# Editing a minibinder against an archaeal HEPN domain-containing protein

Target, a HEPN domain-containing protein from Archaea: MSSASSRKAGKGELMLNEAIRDLEAGCFNKATGGFYFAVRWFAERLLFRLGAPVPRRDDKLANAIENVGAIEPAEILRTLYDLRLKADYSDLEVTSSEVIHAKKLALKAINELRQLLEKLGS

Starting minibinder: SSSSSLSSSELRRMIPDIRYAIYRLERRLANGDADDDDDYADDDAARAATRRAIAELKRLLRILENQ

Co-folded model of the target and the binder:
Amino acid sequence: MSSASSRKAGKGELMLNEAIRDLEAGCFNKATGGFYFAVRWFAERLLFRLGAPVPRRDDKLANAIENVGAIEPAEILRTLYDLRLKADYSDLEVTSSEVIHAKKLALKAINELRQLLEKLGS
Amino acid sequence: SSSSSLSSSELRRMIPDIRYAIYRLERRLANGDADDDDDYADDDAARAATRRAIAELKRLLRILENQ
Repeated sequence: MSSASSRKAGKGELMLNEAIRDLEAGCFNKATGGFYFAVRWFAERLLFRLGAPVPRRDDKLANAIENVGAIEPAEILRTLYDLRLKADYSDLEVTSSEVIHAKKLALKAINELRQLLEKLGS
Repeated sequence: SSSSSLSSSELRRMIPDIRYAIYRLERRLANGDADDDDDYADDDAARAATRRAIAELKRLLRILENQ
């Protein structure tokens, strides 16, 4: 029975777990980036699984998953991308409430994307 | 129950969106043009990717509609 090995955390899940730990440690900028890249991993995985183009540009990636029907994950990806820009390039600090919200959004998008991937793999 | 509370009914709400995605992708094939958002190097690769995506989305749609 290989379901235990297939249930092993993939890279996207590892990124998500690392982002959660960074948030708990108060590393808000790192956690923000981690949440964005975790969602991004699942978005790219969905497109790859579908055989669709996987754009390298962040704005095009959100459009691509929207175009295959993942509407809410696309909006979440756009929101997390904007927050990541603040975390990476702005003089303003990402607040704890912003990162907690980012976690909620990331969990929601990842849950939906993962379930789509599971249905496609059956 | 597990950490996820999403059910198959949540995924079924995506059915209209997936139908629309399939419709749009099929129109793209009929028009012969690659989407401006794709990163493929040539039109044959882009068309092949679109056909595969349509086939997988149709399979997904059947799974969701039969749940």

All structures and changes in binding here are model predictions, and nothing has been measured at the bench.

## 1. D35F+L60F

With D35F+L60F, predicted binding is weaker than for the starting design, which remains the parent sequence. Binder loop residue D35 only grazes target N67, whereas L60, in helix 2, rests against target L116 and L120. A phenyl ring may fit that patch poorly, but the mutant has no reliable pose to confirm this.

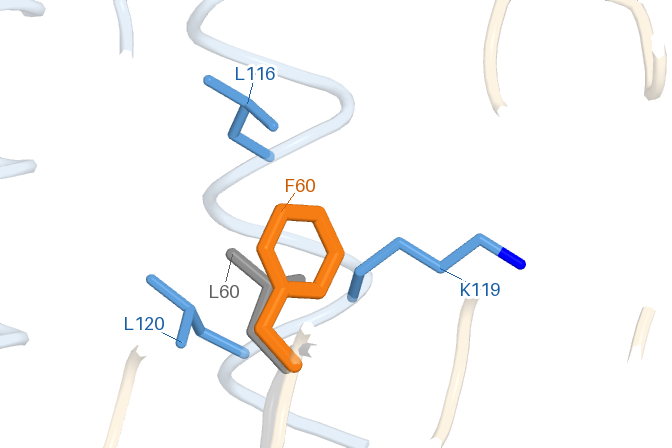
L60F beside target L116, K119 and L120, with the old side chain gray, the new one orange and target residues blue. Each close-up shows one of several predicted models, with close polar atoms joined by dashes; the discussion ignores those that don't recur across predictions.

## 2. D38N+A49R+L57F

Predicted affinity falls sharply with D38N+A49R+L57F, and the edits are dropped. In the parent sequence, loop residue D38 meets target P53, while in helix 2 A49 skims target L50 and G51, and L57 nestles against target L50 and V68. Crowding at that hydrophobic contact is plausible, though the mutant's placement is uncertain.

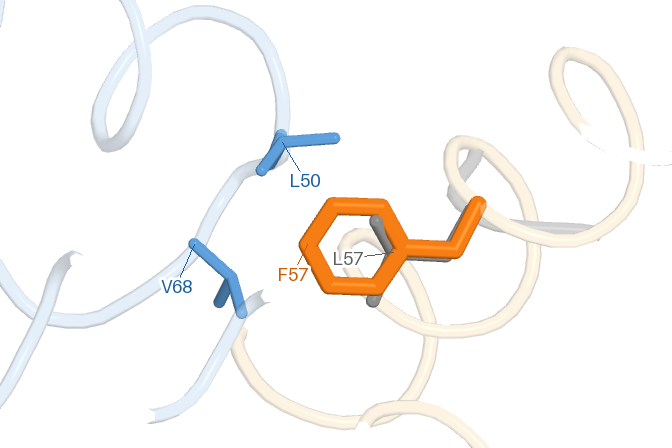
L57F overlaid on the parent sequence's pose, with target L50 and V68.

## 3. R24K

R24K leaves predicted binding about the same and is not kept. In helix 1, arginine donates a hydrogen bond to target N67, which the shorter lysine only brushes. The backbone hydrogen bond from binder A53 to target L50 also disappears, so neither bond seems essential.

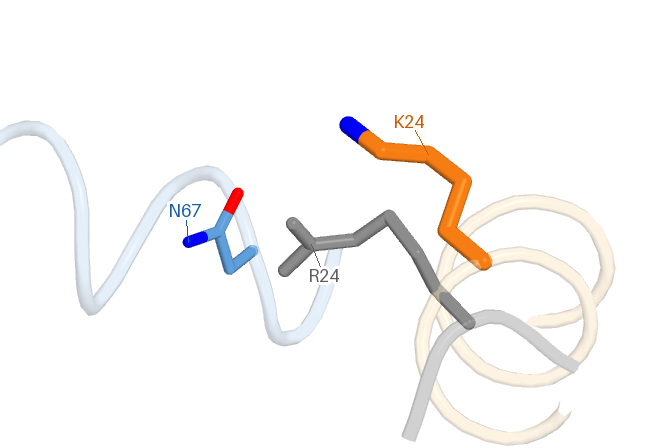
R24K next to target N67.

## 4. S7A+A49K

The S7A+A49K mutant underperforms in silico and is set aside. Both original residues are peripheral: S7 in the opening loop grazes target Q115, and A49 skims target L50 and G51. With no dependable mutant pose, these light contacts do not explain the loss.

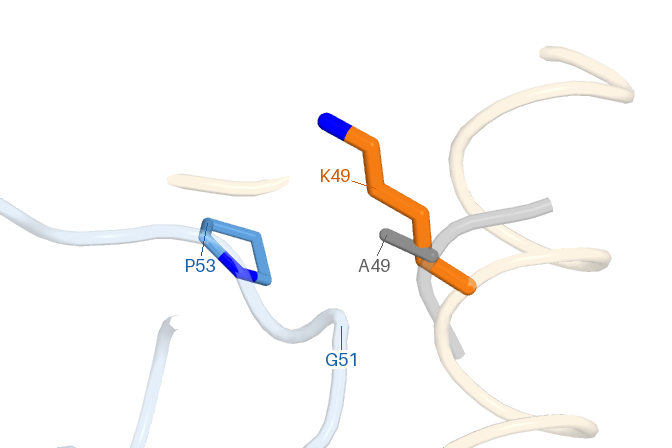
A49K near target G51 and P53.

## 5. Y40W+L60K

Y40W+L60K is expected to be a much weaker binder, so the parent sequence stands. Its loop residue Y40 lies against target A52 and P53, and L60 against target L116 and L120. The mutant's pose is unresolved, but a larger ring and an added charge could each disturb these nonpolar contacts.

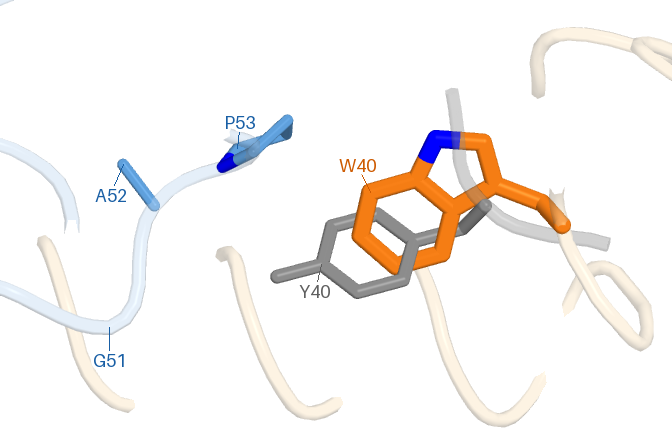
Y40W superposed on the parent sequence's pose, with target G51, A52 and P53.

## 6. A49D+R59L

The modelled interface deteriorates greatly with A49D+R59L, and neither edit is retained. Binder R59, in helix 2, sits near the like charge of target R49, but also leans on target L120 and hydrogen-bonds to its backbone. Leucine removes the repulsion yet cannot supply that side-chain bond. Without a trustworthy pose, its effect is inseparable from that of the new acid near target L50 and G51.

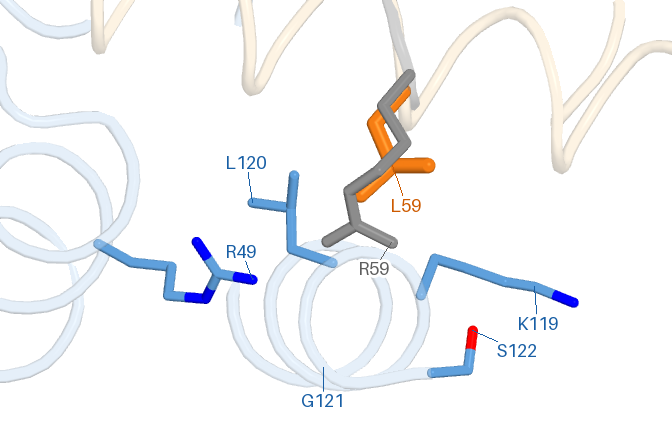
R59L laid onto the parent sequence's pose, with target R49, K119 and L120.

## 7. A21R

A21R alone makes predicted binding far weaker and is discarded. The alanine in helix 1 sits against target V68, and the mutant finds no convincing placement. This close, nonpolar approach probably has no room for a long, charged side chain.

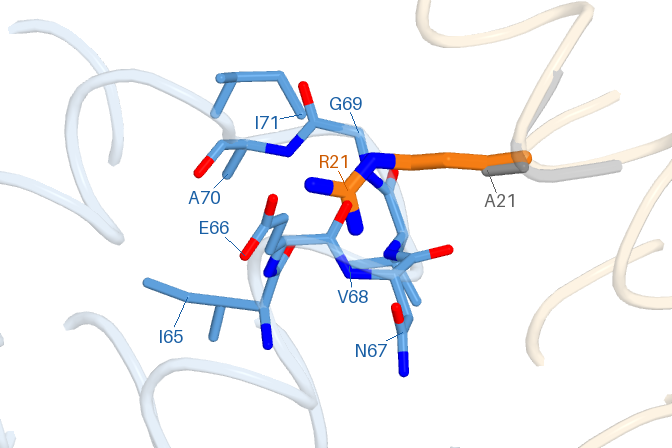
A21R overlaid on the parent sequence's pose, with target N67, V68 and G69.

## 8. A49N

Predicted affinity holds roughly steady with A49N, which is not adopted. Like alanine, asparagine only skims target L50 and G51, adding a faint touch on target P53, while binder D37 loses its packing against target K60. This edge position apparently tolerates a modest, neutral polar group.

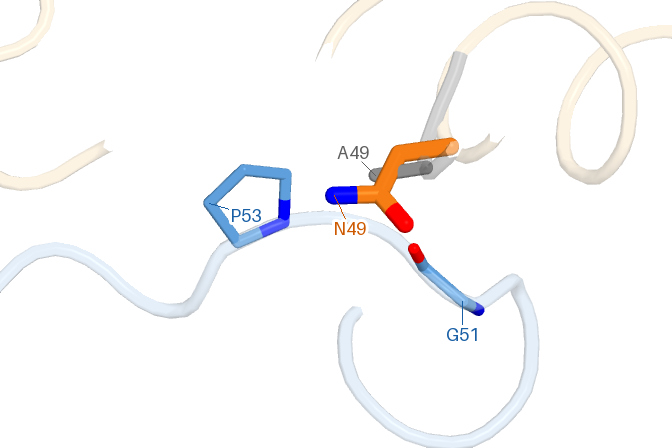
A49N near target G51 and P53.

## 9. L11H+R52W

For L11H+R52W, predicted binding is weaker, and the parent sequence is unchanged. Its L11, in helix 1, contacts target Q115, L116 and K119, while R52, in helix 2, meets target G51 near the positive target R49. Histidine's polarity or tryptophan's bulk may outweigh any relief of repulsion, though the mutant cannot be placed reliably.

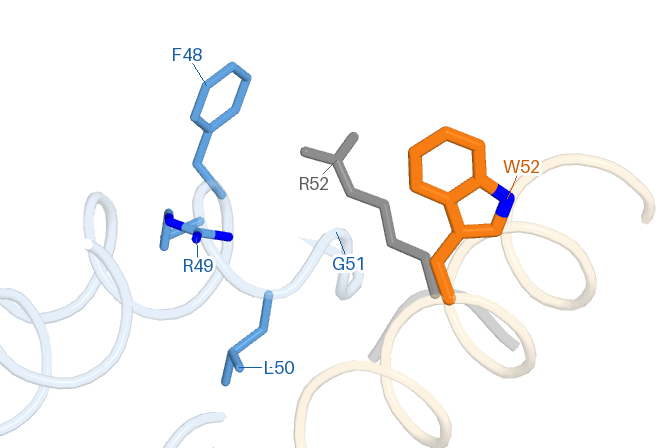
R52W superposed on the parent sequence's pose, with target R49, L50 and G51.

## 10. Y40D+L60S

Y40D+L60S underperforms badly in silico and is left behind. Small polar groups replace the ring against target A52 and P53 and the leucine against target L116 and L120. No firm pose emerges, and lost hydrophobic contact at either site is a likely cause.

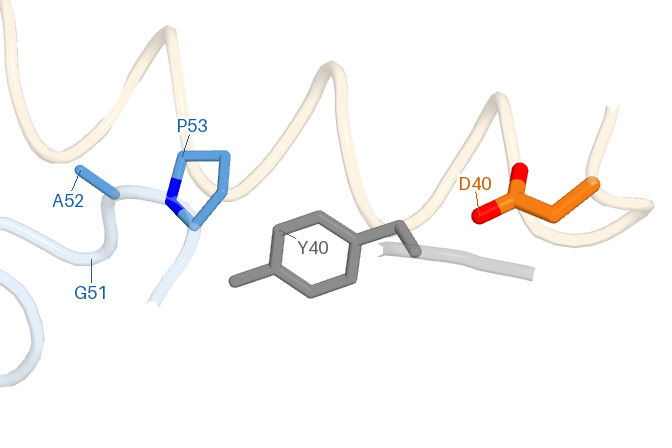
Y40D laid onto the parent sequence's pose, with target G51, A52 and P53.

## 11. L6G+L11K+Y40F

With L6G+L11K+Y40F, predicted affinity falls steeply, and the edits are dropped. Glycine removes the loop side chain touching target N111, E112 and Q115, lysine puts a charge where leucine meets target L116 and K119, and phenylalanine deletes the hydroxyl from the ring beside target P53. The first two seem more disruptive, but the pose is uncertain and none is isolated.

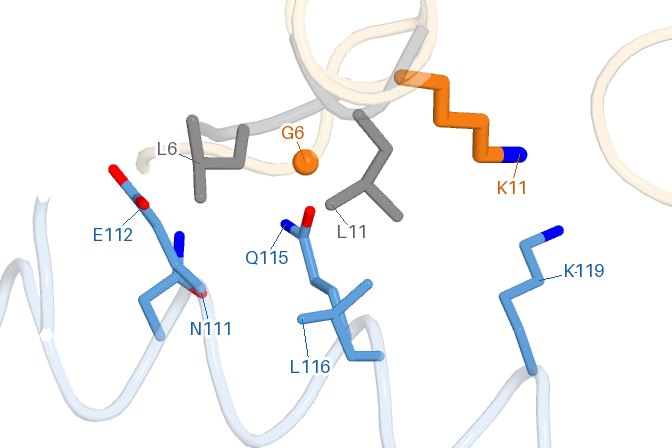
L11K and L6G with target N111, E112, Q115, L116 and K119.

## 12. S4D+L6F+D39E

The modelled interface improves with S4D+L6F+D39E, and this mutant becomes the parent sequence. Loop residue D39 only grazes target P53 through R56, whereas the longer E39 rests on target P55 and hydrogen-bonds to the backbone of target R56. In the opening loop, D4 and F6 hold no lasting contacts, giving up a touch on target N111 and leucine's packing. Glutamate's reach may explain the gain, though it is never tested alone.

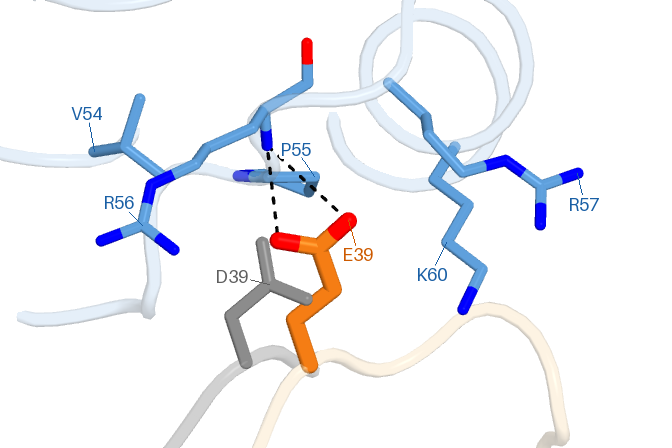
D39E with target P55, R56, R57 and K60.

## 13. R24H+I63Y

R24H+I63Y is expected to be a far weaker binder and is not kept. In the new parent sequence, R24 only brushes target N67, while I63 in helix 2 lies against target K119. The earlier tolerance of R24K casts some suspicion on the bulky tyrosine, but histidine differs from lysine and the mutant's pose is unclear.

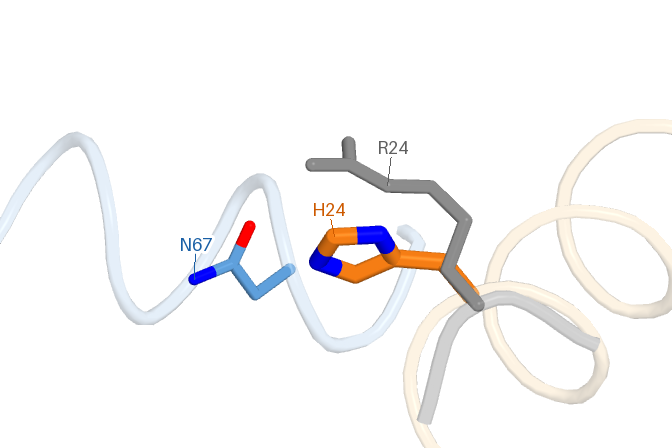
R24H overlaid on the parent sequence's pose, with target N67.

## 14. E10D

E10D makes little difference to predicted binding, so E10 stays. This helix 1 glutamate sits near the like charge of target E112, while the shorter aspartate has no persistent target contact. Binder F6 gains a contact with target N111, but neither shift yields a net benefit.

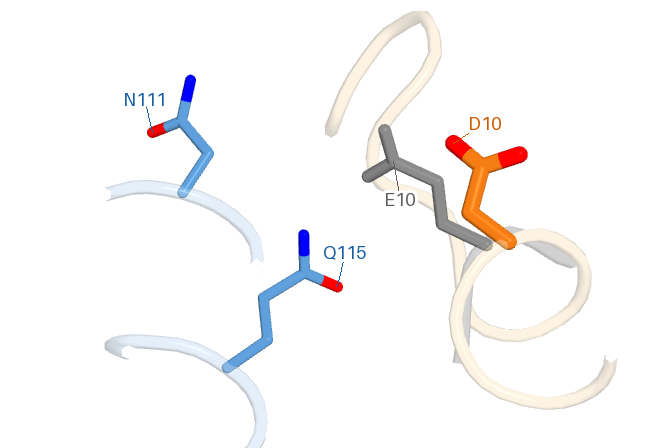
E10D with target N111 and Q115.

## 15. A53I

Predicted affinity rises with A53I, which joins the parent sequence. In helix 2, alanine only grazes target L50, whereas isoleucine settles against target A52. The larger hydrophobic side chain probably fills spare room, outweighing the lost packing between binder E39 and target P55.

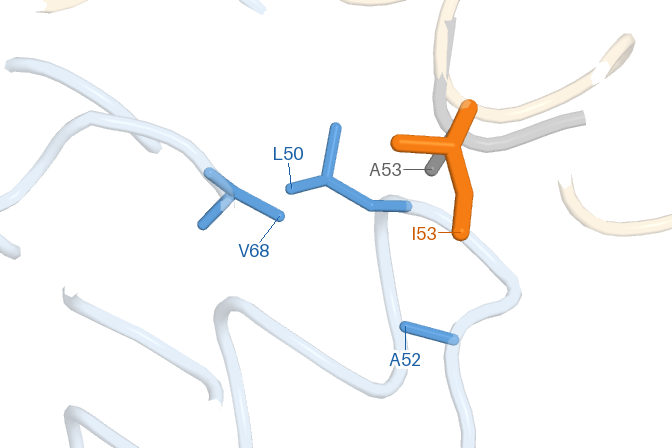
A53I among target L50, A52 and V68.

## 16. S9A+I53A

S9A+I53A weakens predicted binding, and the parent sequence keeps S9 and I53. Position 9, in helix 1, makes no lasting target contact with either side chain. Restoring A53 trades packing against target A52 for a light touch on target L50, which likely explains the loss and agrees with the previous mutant.

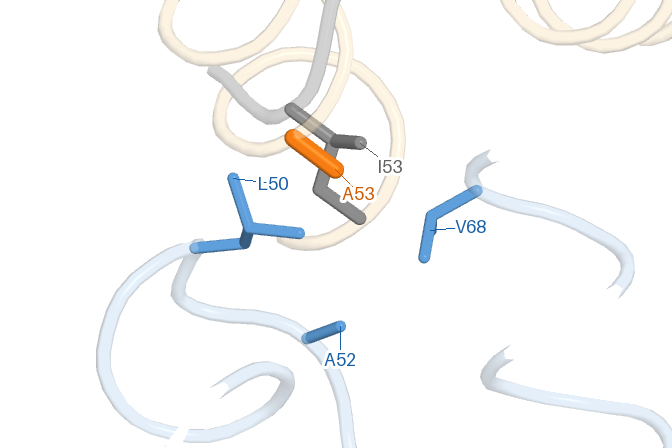
I53A among target L50, A52 and V68.

## 17. M14I+E65Q

M14I+E65Q outperforms the parent sequence by a wide margin in silico, and both edits are carried forward. In helix 1, M14 contacts target A70 and L116, whereas the shorter, branched I14 meets target E112. Position 65, in helix 2, stays off the target before and after.

Binder S5 and F6 gain backbone hydrogen bonds to target Q115, and F6 also settles against target E112. Meanwhile, the binder loses E10's salt bridge to target K108, L11's contact with target Q115 and D17's with target G69. Isoleucine may help the opening loop seat itself, but a contribution from Q65 cannot be excluded.

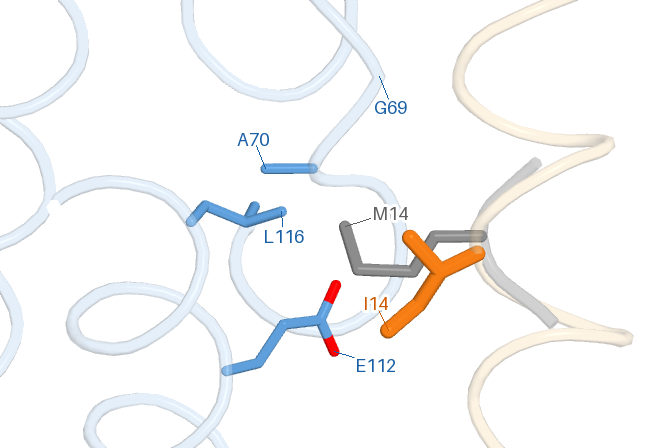
M14I with target G69, A70, E112 and L116.

## What the predictions favor

The best design carries S4D+L6F+M14I+D39E+A53I+E65Q and is predicted to bind far more strongly than the start, with a confidently modelled interface.

Final sequence: SSSDSFSSSELRRIIPDIRYAIYRLERRLANGDADDDDEYADDDAARAATRRIIAELKRLLRILQNQ

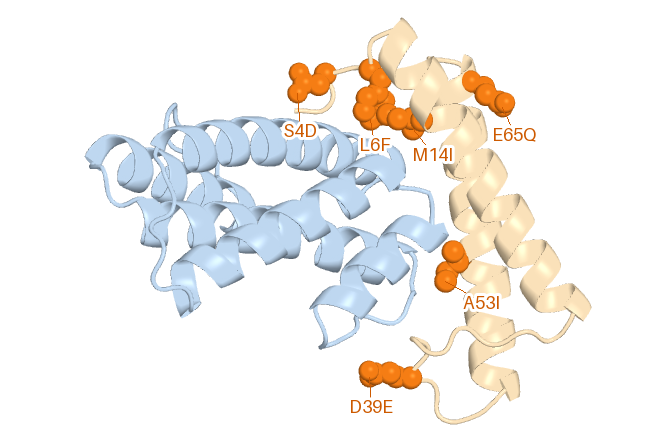
The final complex, with the target pale blue, the binder pale orange and side chains that differ from the start as orange spheres.

The predictions favor a core of aliphatic binder side chains: I53 against target A52, L57 against target L50 and V68, L60 against target L116 and L120, and I63 and L64 along target K119. Small A21 suits the approach to target V68, and Y40 covers target P53. With I14 nearby, the F6 ring lies across target E112, Q115, L116 and K119.

Polar contacts frame this core. Binder R13 forms salt bridges with target E72 and E112, and E56 with target R49. R59 hydrogen-bonds to the backbone of target L120, and the opening loop's backbone to target Q115. Binder positions 10, 24 and 49 each tolerate at least one mild substitution.

The clearest edit to avoid is a large, charged residue at binder position 21, followed by shrinking I53 to alanine. Replacing Y40, L57, R59, L60 or I63 also looks risky, although those predicted losses all come from combined edits.